Editing a nanobody against shikimate kinase

An aspartate on one strand of bacterial shikimate kinase marks this binding site, with an acidic loop on one side and helices bearing methionines and lysines nearby. The binder is a nanobody, whose three binding loops are CDR1, CDR2 and CDR3. Nothing here is measured: all structures and binding effects are computational predictions.

Target sequence: MERLVLIGVMCSGKSTVGRLAAERLDWDFVDFDDAIEHDHNQRIADIFRDHGESHFRGLEAKMTAKMAGSRDVVLAPGGGWVTQPALVDQLRPGGLIVWLRVQAEAALERHLRQATVERPLLATDDPLGVVHSVLSERRPLYEVADAVIETDSLTPDEVAAEIVRLMRQHDS

Starting nanobody: QVQLVESGGGLVQVGGSLRLSCVVSGSDFILLLMGWYRQAPGKRREMVADIRTTGSTKYAGSVKGRFTISRDNAKKTSYLQMNNVKPEDTGVYYCRLNQGEDYWGQGTQVTVSS

This is the structural model for those sequences.
Amino acid sequence: MERLVLIGVMCSGKSTVGRLAAERLDWDFVDFDDAIEHDHNQRIADIFRDHGESHFRGLEAKMTAKMAGSRDVVLAPGGGWVTQPALVDQLRPGGLIVWLRVQAEAALERHLRQATVERPLLATDDPLGVVHSVLSERRPLYEVADAVIETDSLTPDEVAAEIVRLMRQHDS
Amino acid sequence: QVQLVESGGGLVQVGGSLRLSCVVSGSDFILLLMGWYRQAPGKRREMVADIRTTGSTKYAGSVKGRFTISRDNAKKTSYLQMNNVKPEDTGVYYCRLNQGEDYWGQGTQVTVSS
């Protein structure tokens, strides 16, 4: 395996876990949302507001194409990336796709602790209801993963260690 | 086209210091593994240092403790700080970028004089 792709709903820990896994593997780490924000000098929320969701999905497709030839890298696409199945197919060859599964309550709790991170879908009267809806809607899409890790009772470092274990078992 | 341009090479006295720079152009996205290699006359090109997006670094044993690699992602630049240089550090220094494919600069000469 020369690539690791972490998928999951918002606040499933993809960025934190992905960075820790990359350090353990001596690989690079790329958070798609951070890279898109950096390249466009705009926050994701502002991209949605100014250009729309469809435009943002196009930016995800461009990032995916760039990363399709990469190796020795951990990739963390945004939670909605899996709504574009063709992008999943682009990263699967030579890669391991891992679903970081989290319960809706834990995801919301993590979101609320990350007060400086804006997530447009959660700016509502009923954020827990939104997380449940997103999980229910996207769960079948996340099932494209090669492996699943239940993260609710694990620390980020424990999740990263399990990912590395899976990677090494898959290589043998 | 991805291009790598080294600068900062030249003549330096034994025990002195020199800073090499490599600017990457022609990439629209974040750069992955960046590194420096060197080649002395009649020798194979050898790794000197590399640096990951995470900040993790590796060094050849012969330069560890004397050379420091760093990167500035906003400027798409890597740096090699060469301290306490020795005659065996003489050679052509090449910038490397690995994005799944390897990209190389044209090299910059470093000459250590006694």

Numbering runs sequentially along each chain, with no antibody scheme. Initially, the nanobody's CDR2 meets target Asp26, Trp27 and Asp28, its CDR1 spans the strand and a helix, and its CDR3 reaches target Arg71. Every edit is in the nanobody, and each design is compared with the parent sequence, the best so far.

Q: Claim: N98W+G100T is predicted to bind better than the parent sequence. Agree or disagree?

A: Disagree; predicted binding is far worse. In CDR3, Trp98 packs against target Arg71, which Asn98 only grazes. Thr100 rests on target Ser70 but loses the backbone hydrogen bond from Gly100 to Arg71. Glycine may allow a backbone shape that threonine resists.

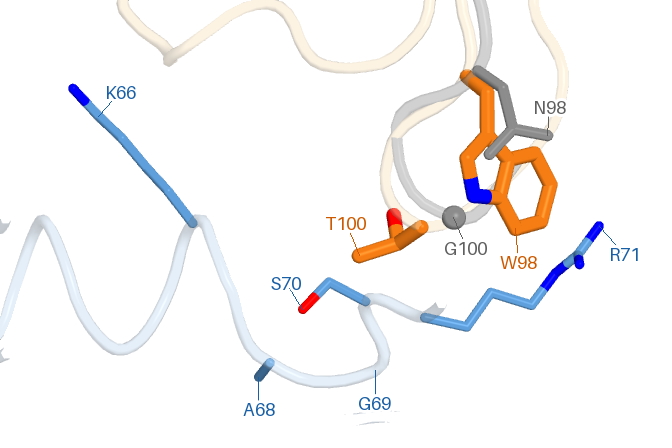
N98W+G100T near target Ser70 and Arg71, with old side chains gray, new ones orange and target residues blue. In every panel, a dashed line is a polar contact in that particular model; some don't hold up in repeat predictions, and the text doesn't count them.

Q: Would the CDR1 edits D28N+F29I be worth keeping?

A: No, predicted binding declines. Binder Asn28 gains a backbone hydrogen bond to target Lys66, and binder Ile30 settles against target Met63, Lys66 and Met67. However, Ile29 gives up the packing of the phenylalanine ring on target Lys62, Met63 and Lys66. Either edit could be responsible.

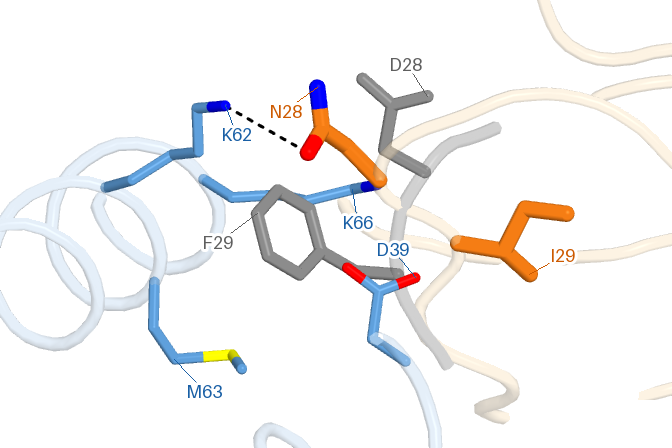
D28N+F29I beside target Asp39, Lys62, Met63 and Lys66.

Q: Is R52Y worth synthesizing for tighter binding?

A: No, it is predicted to bind far worse. Arg52 in CDR2 lies against target Asp26, Trp27 and Asp28, forms salt bridges with both aspartates and hydrogen-bonds to the Asp26 backbone. With tyrosine, no reliable binding pose emerges, probably because a neutral ring cannot replace that charge pairing.

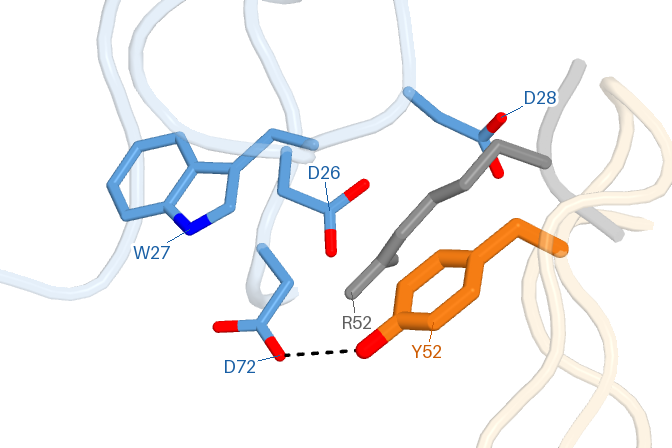
R52Y with target Asp26, Trp27, Asp28 and Asp72.

Q: What would you expect F29D+L32N to do to binding?

A: Probably weaken it greatly, and the model cannot place the binder with confidence. In the parent's CDR1, Phe29 covers target Met63 and two lysines, while Leu32 leans on target Asp28. Making both polar plausibly removes too much nonpolar contact.

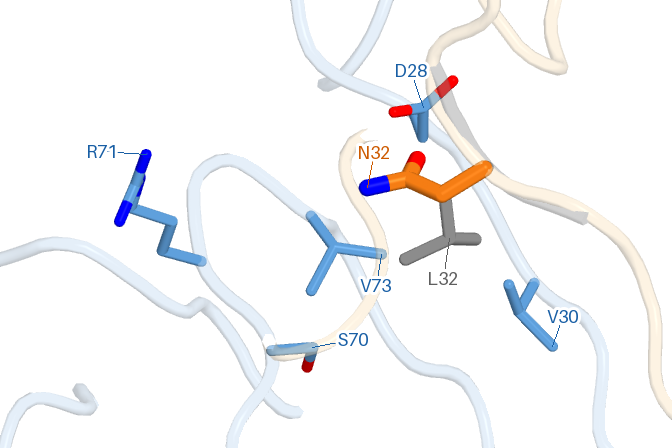
L32N overlaid on the parent's pose, near target Asp28, Val30 and Val73.

Q: If F29L+L33I were the only difference from the parent sequence, would binding stay the same?

A: No, it is predicted to fall sharply, leaving no dependable pose. Both CDR1 edits stay hydrophobic, but Leu29 lacks the flat ring that lies on the target helix. Ile33 branches close to a backbone that hydrogen-bonds to target Asp28 in the parent. Shape may therefore matter at either position.

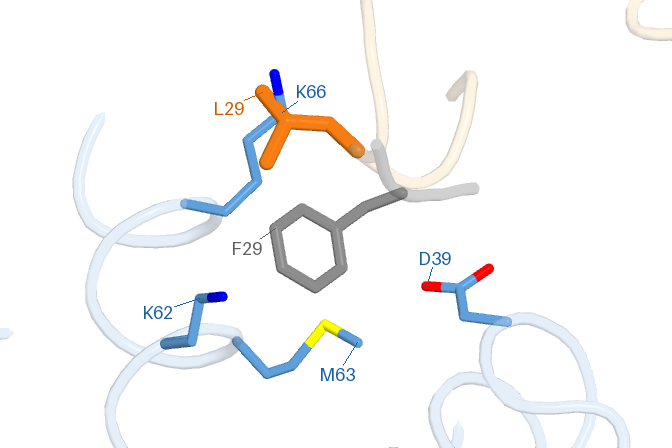
F29L overlaid on the parent's pose, beside target Lys62, Met63 and Lys66.

Q: Claim: I30L+D102W improves on the parent sequence. Agree or disagree?

A: Disagree; computed binding is much worse. Ile30 in CDR1 packs against target Val30, whereas Leu30 merely brushes target Asp39. Position 102 in CDR3 has no lasting target contact as either residue, so the contacts leave the size of the drop unexplained.

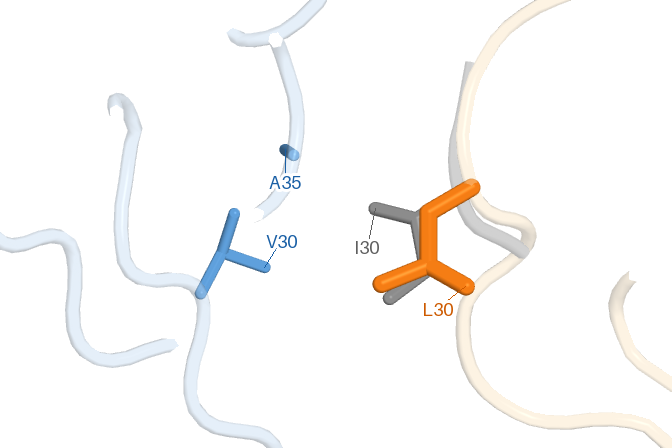
I30L near target Val30 and Ala35.

Q: If R52L were adopted, would it be worth keeping?

A: No, predicted binding declines steeply and the pose becomes uncertain. Leucine can mimic part of arginine's hydrocarbon stem, but offers no charge or side-chain hydrogen bond to target Asp26 and Asp28. Packing alone seems insufficient here.

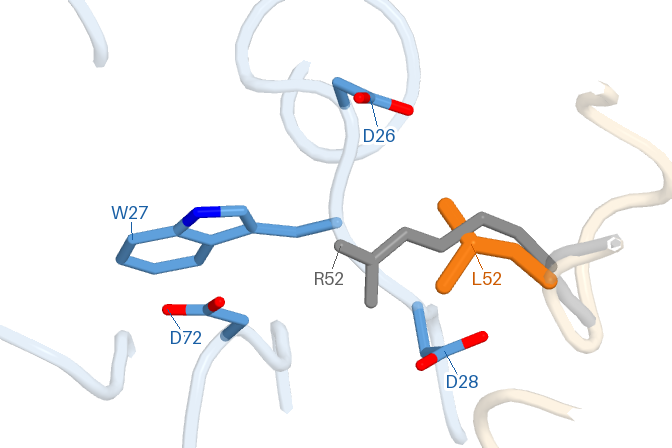
R52L overlaid on the parent's pose, with target Asp26, Trp27 and Asp28.

Q: Is T53S+Q99P worth making if the goal is tighter binding?

A: No, it is expected to bind worse. In CDR2, Ser53 keeps threonine's hydrogen bonds to target Asp28 but loses the packing there and the bond to the backbone of target Phe29. In CDR3, a faint contact with target Gly69 and Ser70 becomes one with Arg71 and Asp72. The whole pose shifts, making the edits hard to separate.

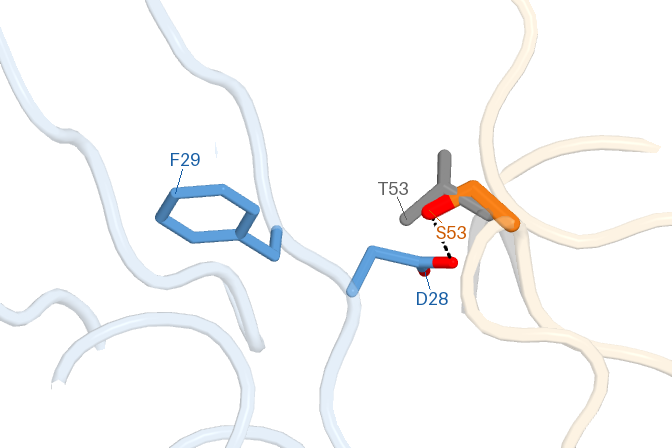
T53S beside target Asp28 and Phe29.

Q: What should N98H do to binding, if anything?

A: Weaken it, the model predicts. Asn98 in CDR3 hardly reaches target Arg71, and His98 makes no steady contact. Binder Ile30 even gains packing on target Met63, so the contacts offer little explanation.

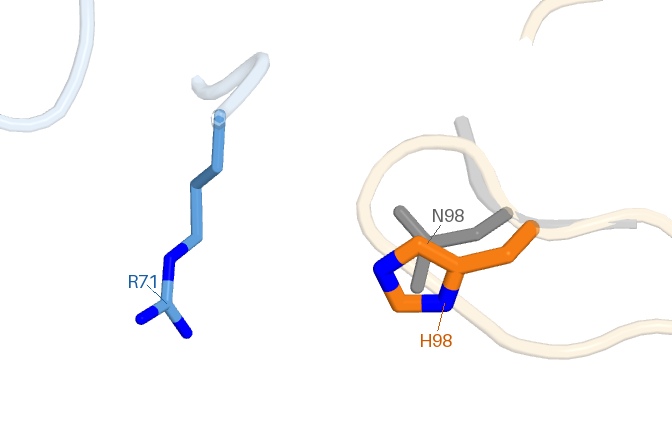
N98H near target Arg71.

Q: With D28A+R52E as the only difference, would binding remain the same?

A: No, it is predicted to drop greatly, with no trustworthy pose. Binder Asp28 in CDR1 only skims target Asp39, so alanine removes little direct contact. Glu52 puts a negative charge where arginine pairs with two target aspartates, making repulsion the likelier cause.

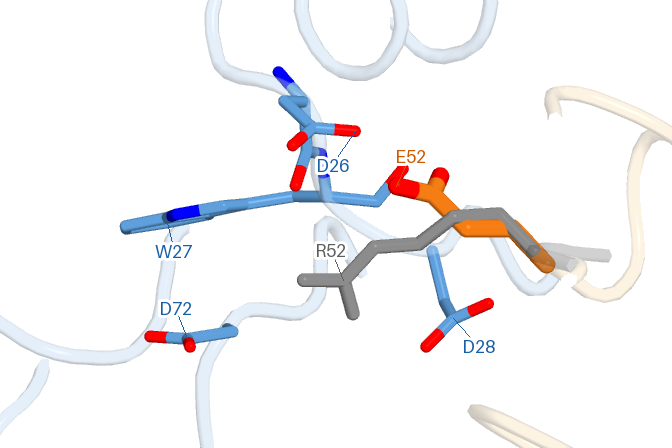
R52E overlaid on the parent's pose, with target Asp26, Asp28 and Asp72.

Q: Claim: F29Y is a better binder than the parent sequence. Agree or disagree?

A: Disagree; predicted binding is about equal, and the parent stays. Tyr29 leaves phenylalanine's contacts with target Lys62, Met63 and Lys66 and just grazes target Asp39. The contacts do not show why this costs so little, though an aromatic ring may be tolerated in more than one placement.

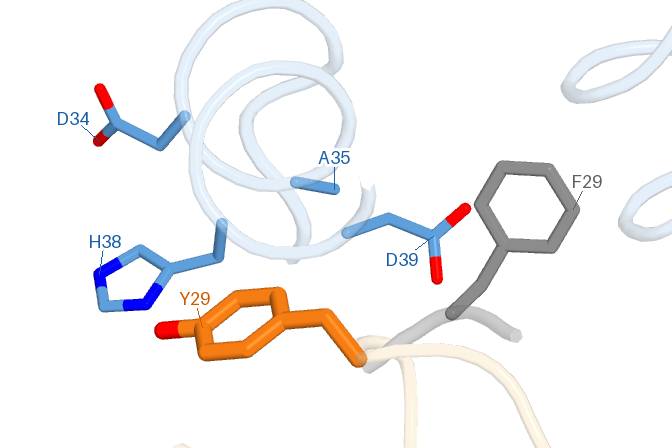
F29Y near target Ala35, His38 and Asp39, with the parent overlaid on the new pose.

Q: Would R52H+Q99E be worth adopting?

A: No, modelled binding declines severely and no convincing pose remains. Histidine is shorter than arginine and mostly neutral, so it probably cannot bridge target Asp26 and Asp28. Glu99 also adds negative charge where CDR3 lightly touches target Gly69 and Ser70.

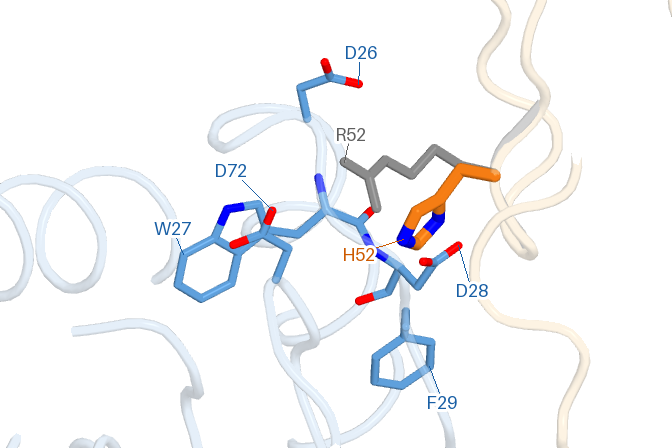
R52H overlaid on the parent's pose, with target Asp26, Trp27 and Asp28.

Q: Is N98W alone worth synthesizing?

A: No, it is predicted to bind worse. Trp98 again turns a glancing contact with target Arg71 into packing, so the contacts do not explain the decline. The loss is smaller than with N98W+G100T, suggesting that G100T adds a cost of its own in that pair.

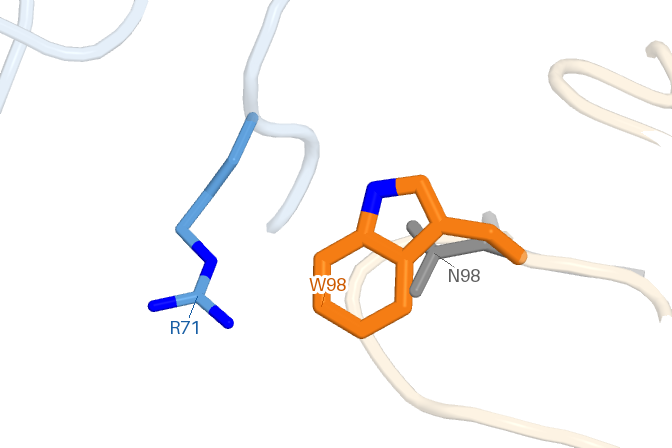
N98W beside target Arg71.

Q: What would you expect from T53N?

A: Stronger predicted binding, and this design becomes the parent sequence. Asn53 keeps the backbone hydrogen bond and packing with target Asp28 and the bond to the backbone of target Phe29, while dropping threonine's other bond to Asp28. Binder Ile30 now packs on target Met63, Lys66 and Met67, and binder Phe29 leaves Lys66. Asparagine may seat the loops better, but weaker designs show the same Ile30 contacts, so those alone cannot explain the gain.

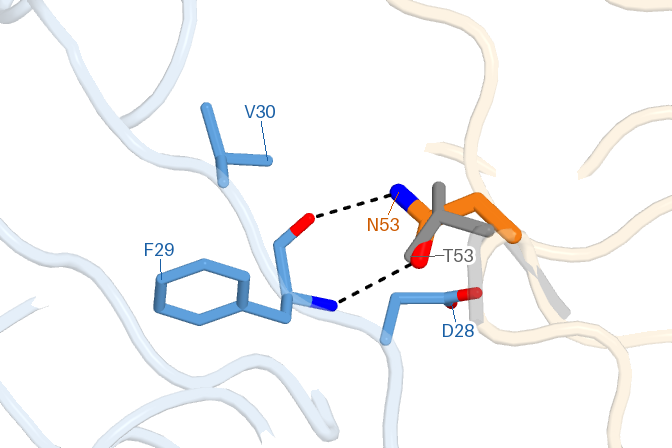
T53N beside target Asp28, Phe29 and Val30.

Q: If I30R+R52T were added to this parent, would binding remain the same?

A: No, a large decrease is predicted, and the binder finds no clear pose. Arg30 puts a charge where isoleucine meets two target methionines and Lys66. Thr52 removes the arginine's salt bridges, which in this parent reach target Asp72 as well as Asp26 and Asp28. Both changes could hurt.

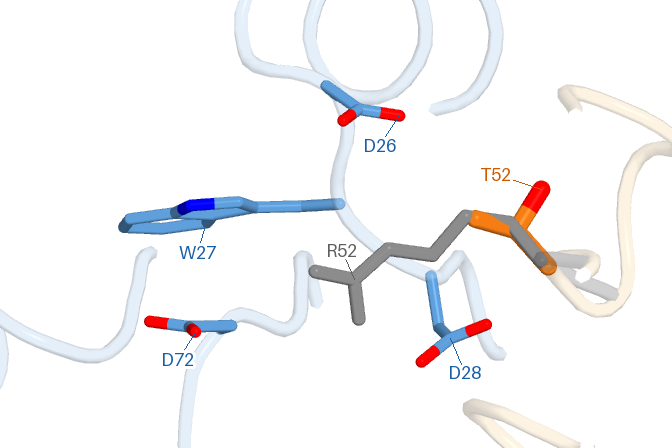
R52T overlaid on the parent's pose, with target Asp26, Asp28 and Asp72.

Q: Claim: L32N+G100Y binds better than the parent sequence. Agree or disagree?

A: Disagree; it is predicted to bind worse. Asn32 still rests on target Asp28 but loses leucine's contact with Met67. Tyr100, despite its bulk, touches the target as lightly as glycine does. Binder Ile30 trades target Met63, Lys66 and Met67 for Ala35, so reduced nonpolar packing may contribute.

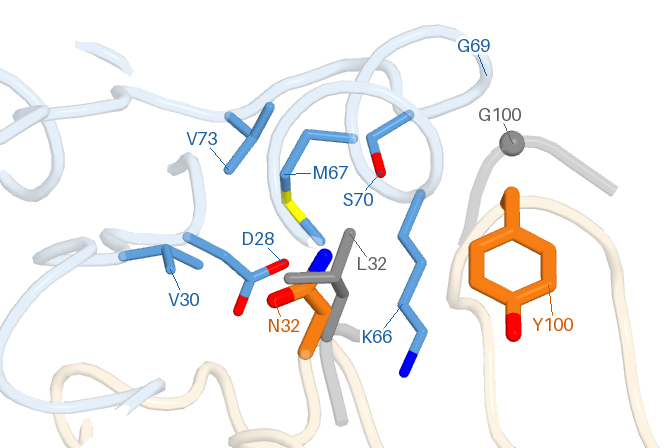
L32N+G100Y near target Asp28, Met67, Gly69 and Ser70.

Q: If N53Q+G100N were adopted, would they be worth keeping?

A: No, predicted binding declines greatly. Gln53 retains only the backbone hydrogen bond to target Asp28, losing the packing and the bond to target Phe29, and binder Ser56 loses its bond to target Asp26. Asn100 gains packing on target Gly69. Glutamine may be too long for this spot, although it is not tested alone.

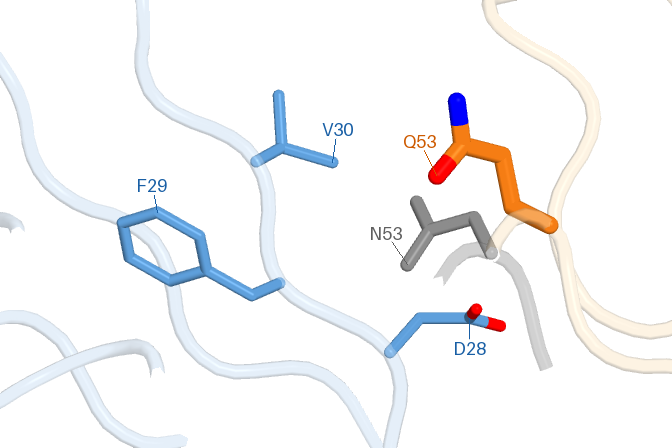
N53Q beside target Asp28, Phe29 and Val30.

Q: Is D28T+I30G worth synthesizing for tighter binding?

A: Yes, predicted binding improves, and both edits are kept. Binder Asp28 scarcely touches target Lys66, whereas Thr28 makes a backbone hydrogen bond to target Asp39. Gly30 surrenders isoleucine's packing, and binder Leu32 leaves target Met67. In exchange, binder Ser27 hydrogen-bonds to target Asp39 and Lys66, and binder Phe29 reaches target Ile36. Less negative charge and more flexibility may let CDR1 approach Asp39, but neither edit can be credited separately.

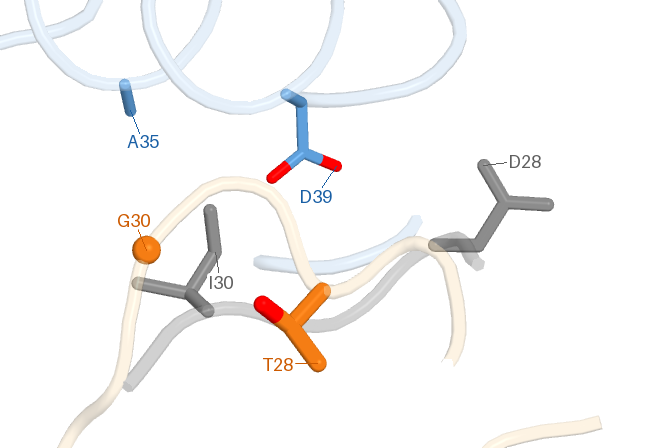
D28T+I30G near target Ala35 and Asp39, with the parent overlaid on the new pose.

The best design overall carries D28T+I30G+T53N. It is predicted to bind far better than the start, with a confidently modelled interface.

Final nanobody: QVQLVESGGGLVQVGGSLRLSCVVSGSTFGLLLMGWYRQAPGKRREMVADIRNTGSTKYAGSVKGRFTISRDNAKKTSYLQMNNVKPEDTGVYYCRLNQGEDYWGQGTQVTVSS

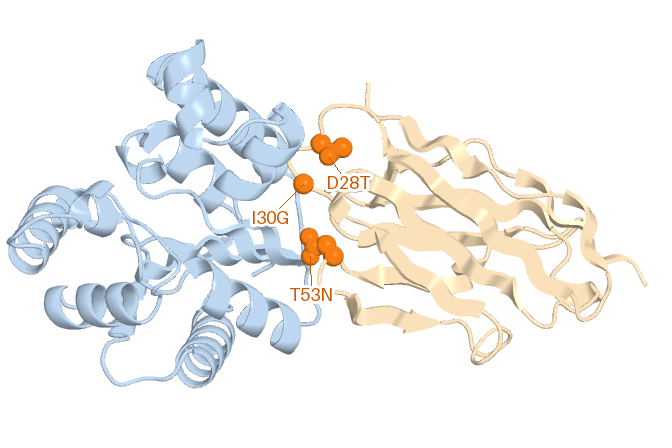
The final complex, with the target pale blue, the binder pale orange and the changed side chains as orange spheres.

The predictions favor, above all, arginine at binder position 52, lying along target Asp26 to Asp28 and pairing with Asp28 and Asp72. Every design that replaces it loses a reliable pose. Beside it they favor asparagine at 53, against target Asp28 and Phe29. Binder Ser56 and Lys58 bond to target Asp26, and the Leu33 backbone to target Asp28.

In CDR1 they favor an aromatic ring at 29, where the final phenylalanine packs on target Ile36, Asp39, Lys62, Met63 and Lys66. Thr28 and Gly30 are favored together, and Leu32 supplies packing on target Asp28 and Val73. Framework Ala74 and Lys76 also meet target His38.

Designs with a nonaromatic residue at 29, asparagine at 32, or serine or glutamine at 53 all fare worse in the predictions, though always alongside another edit. Larger residues at 98 or 100 in CDR3 bring no predicted benefit, even when they add contact.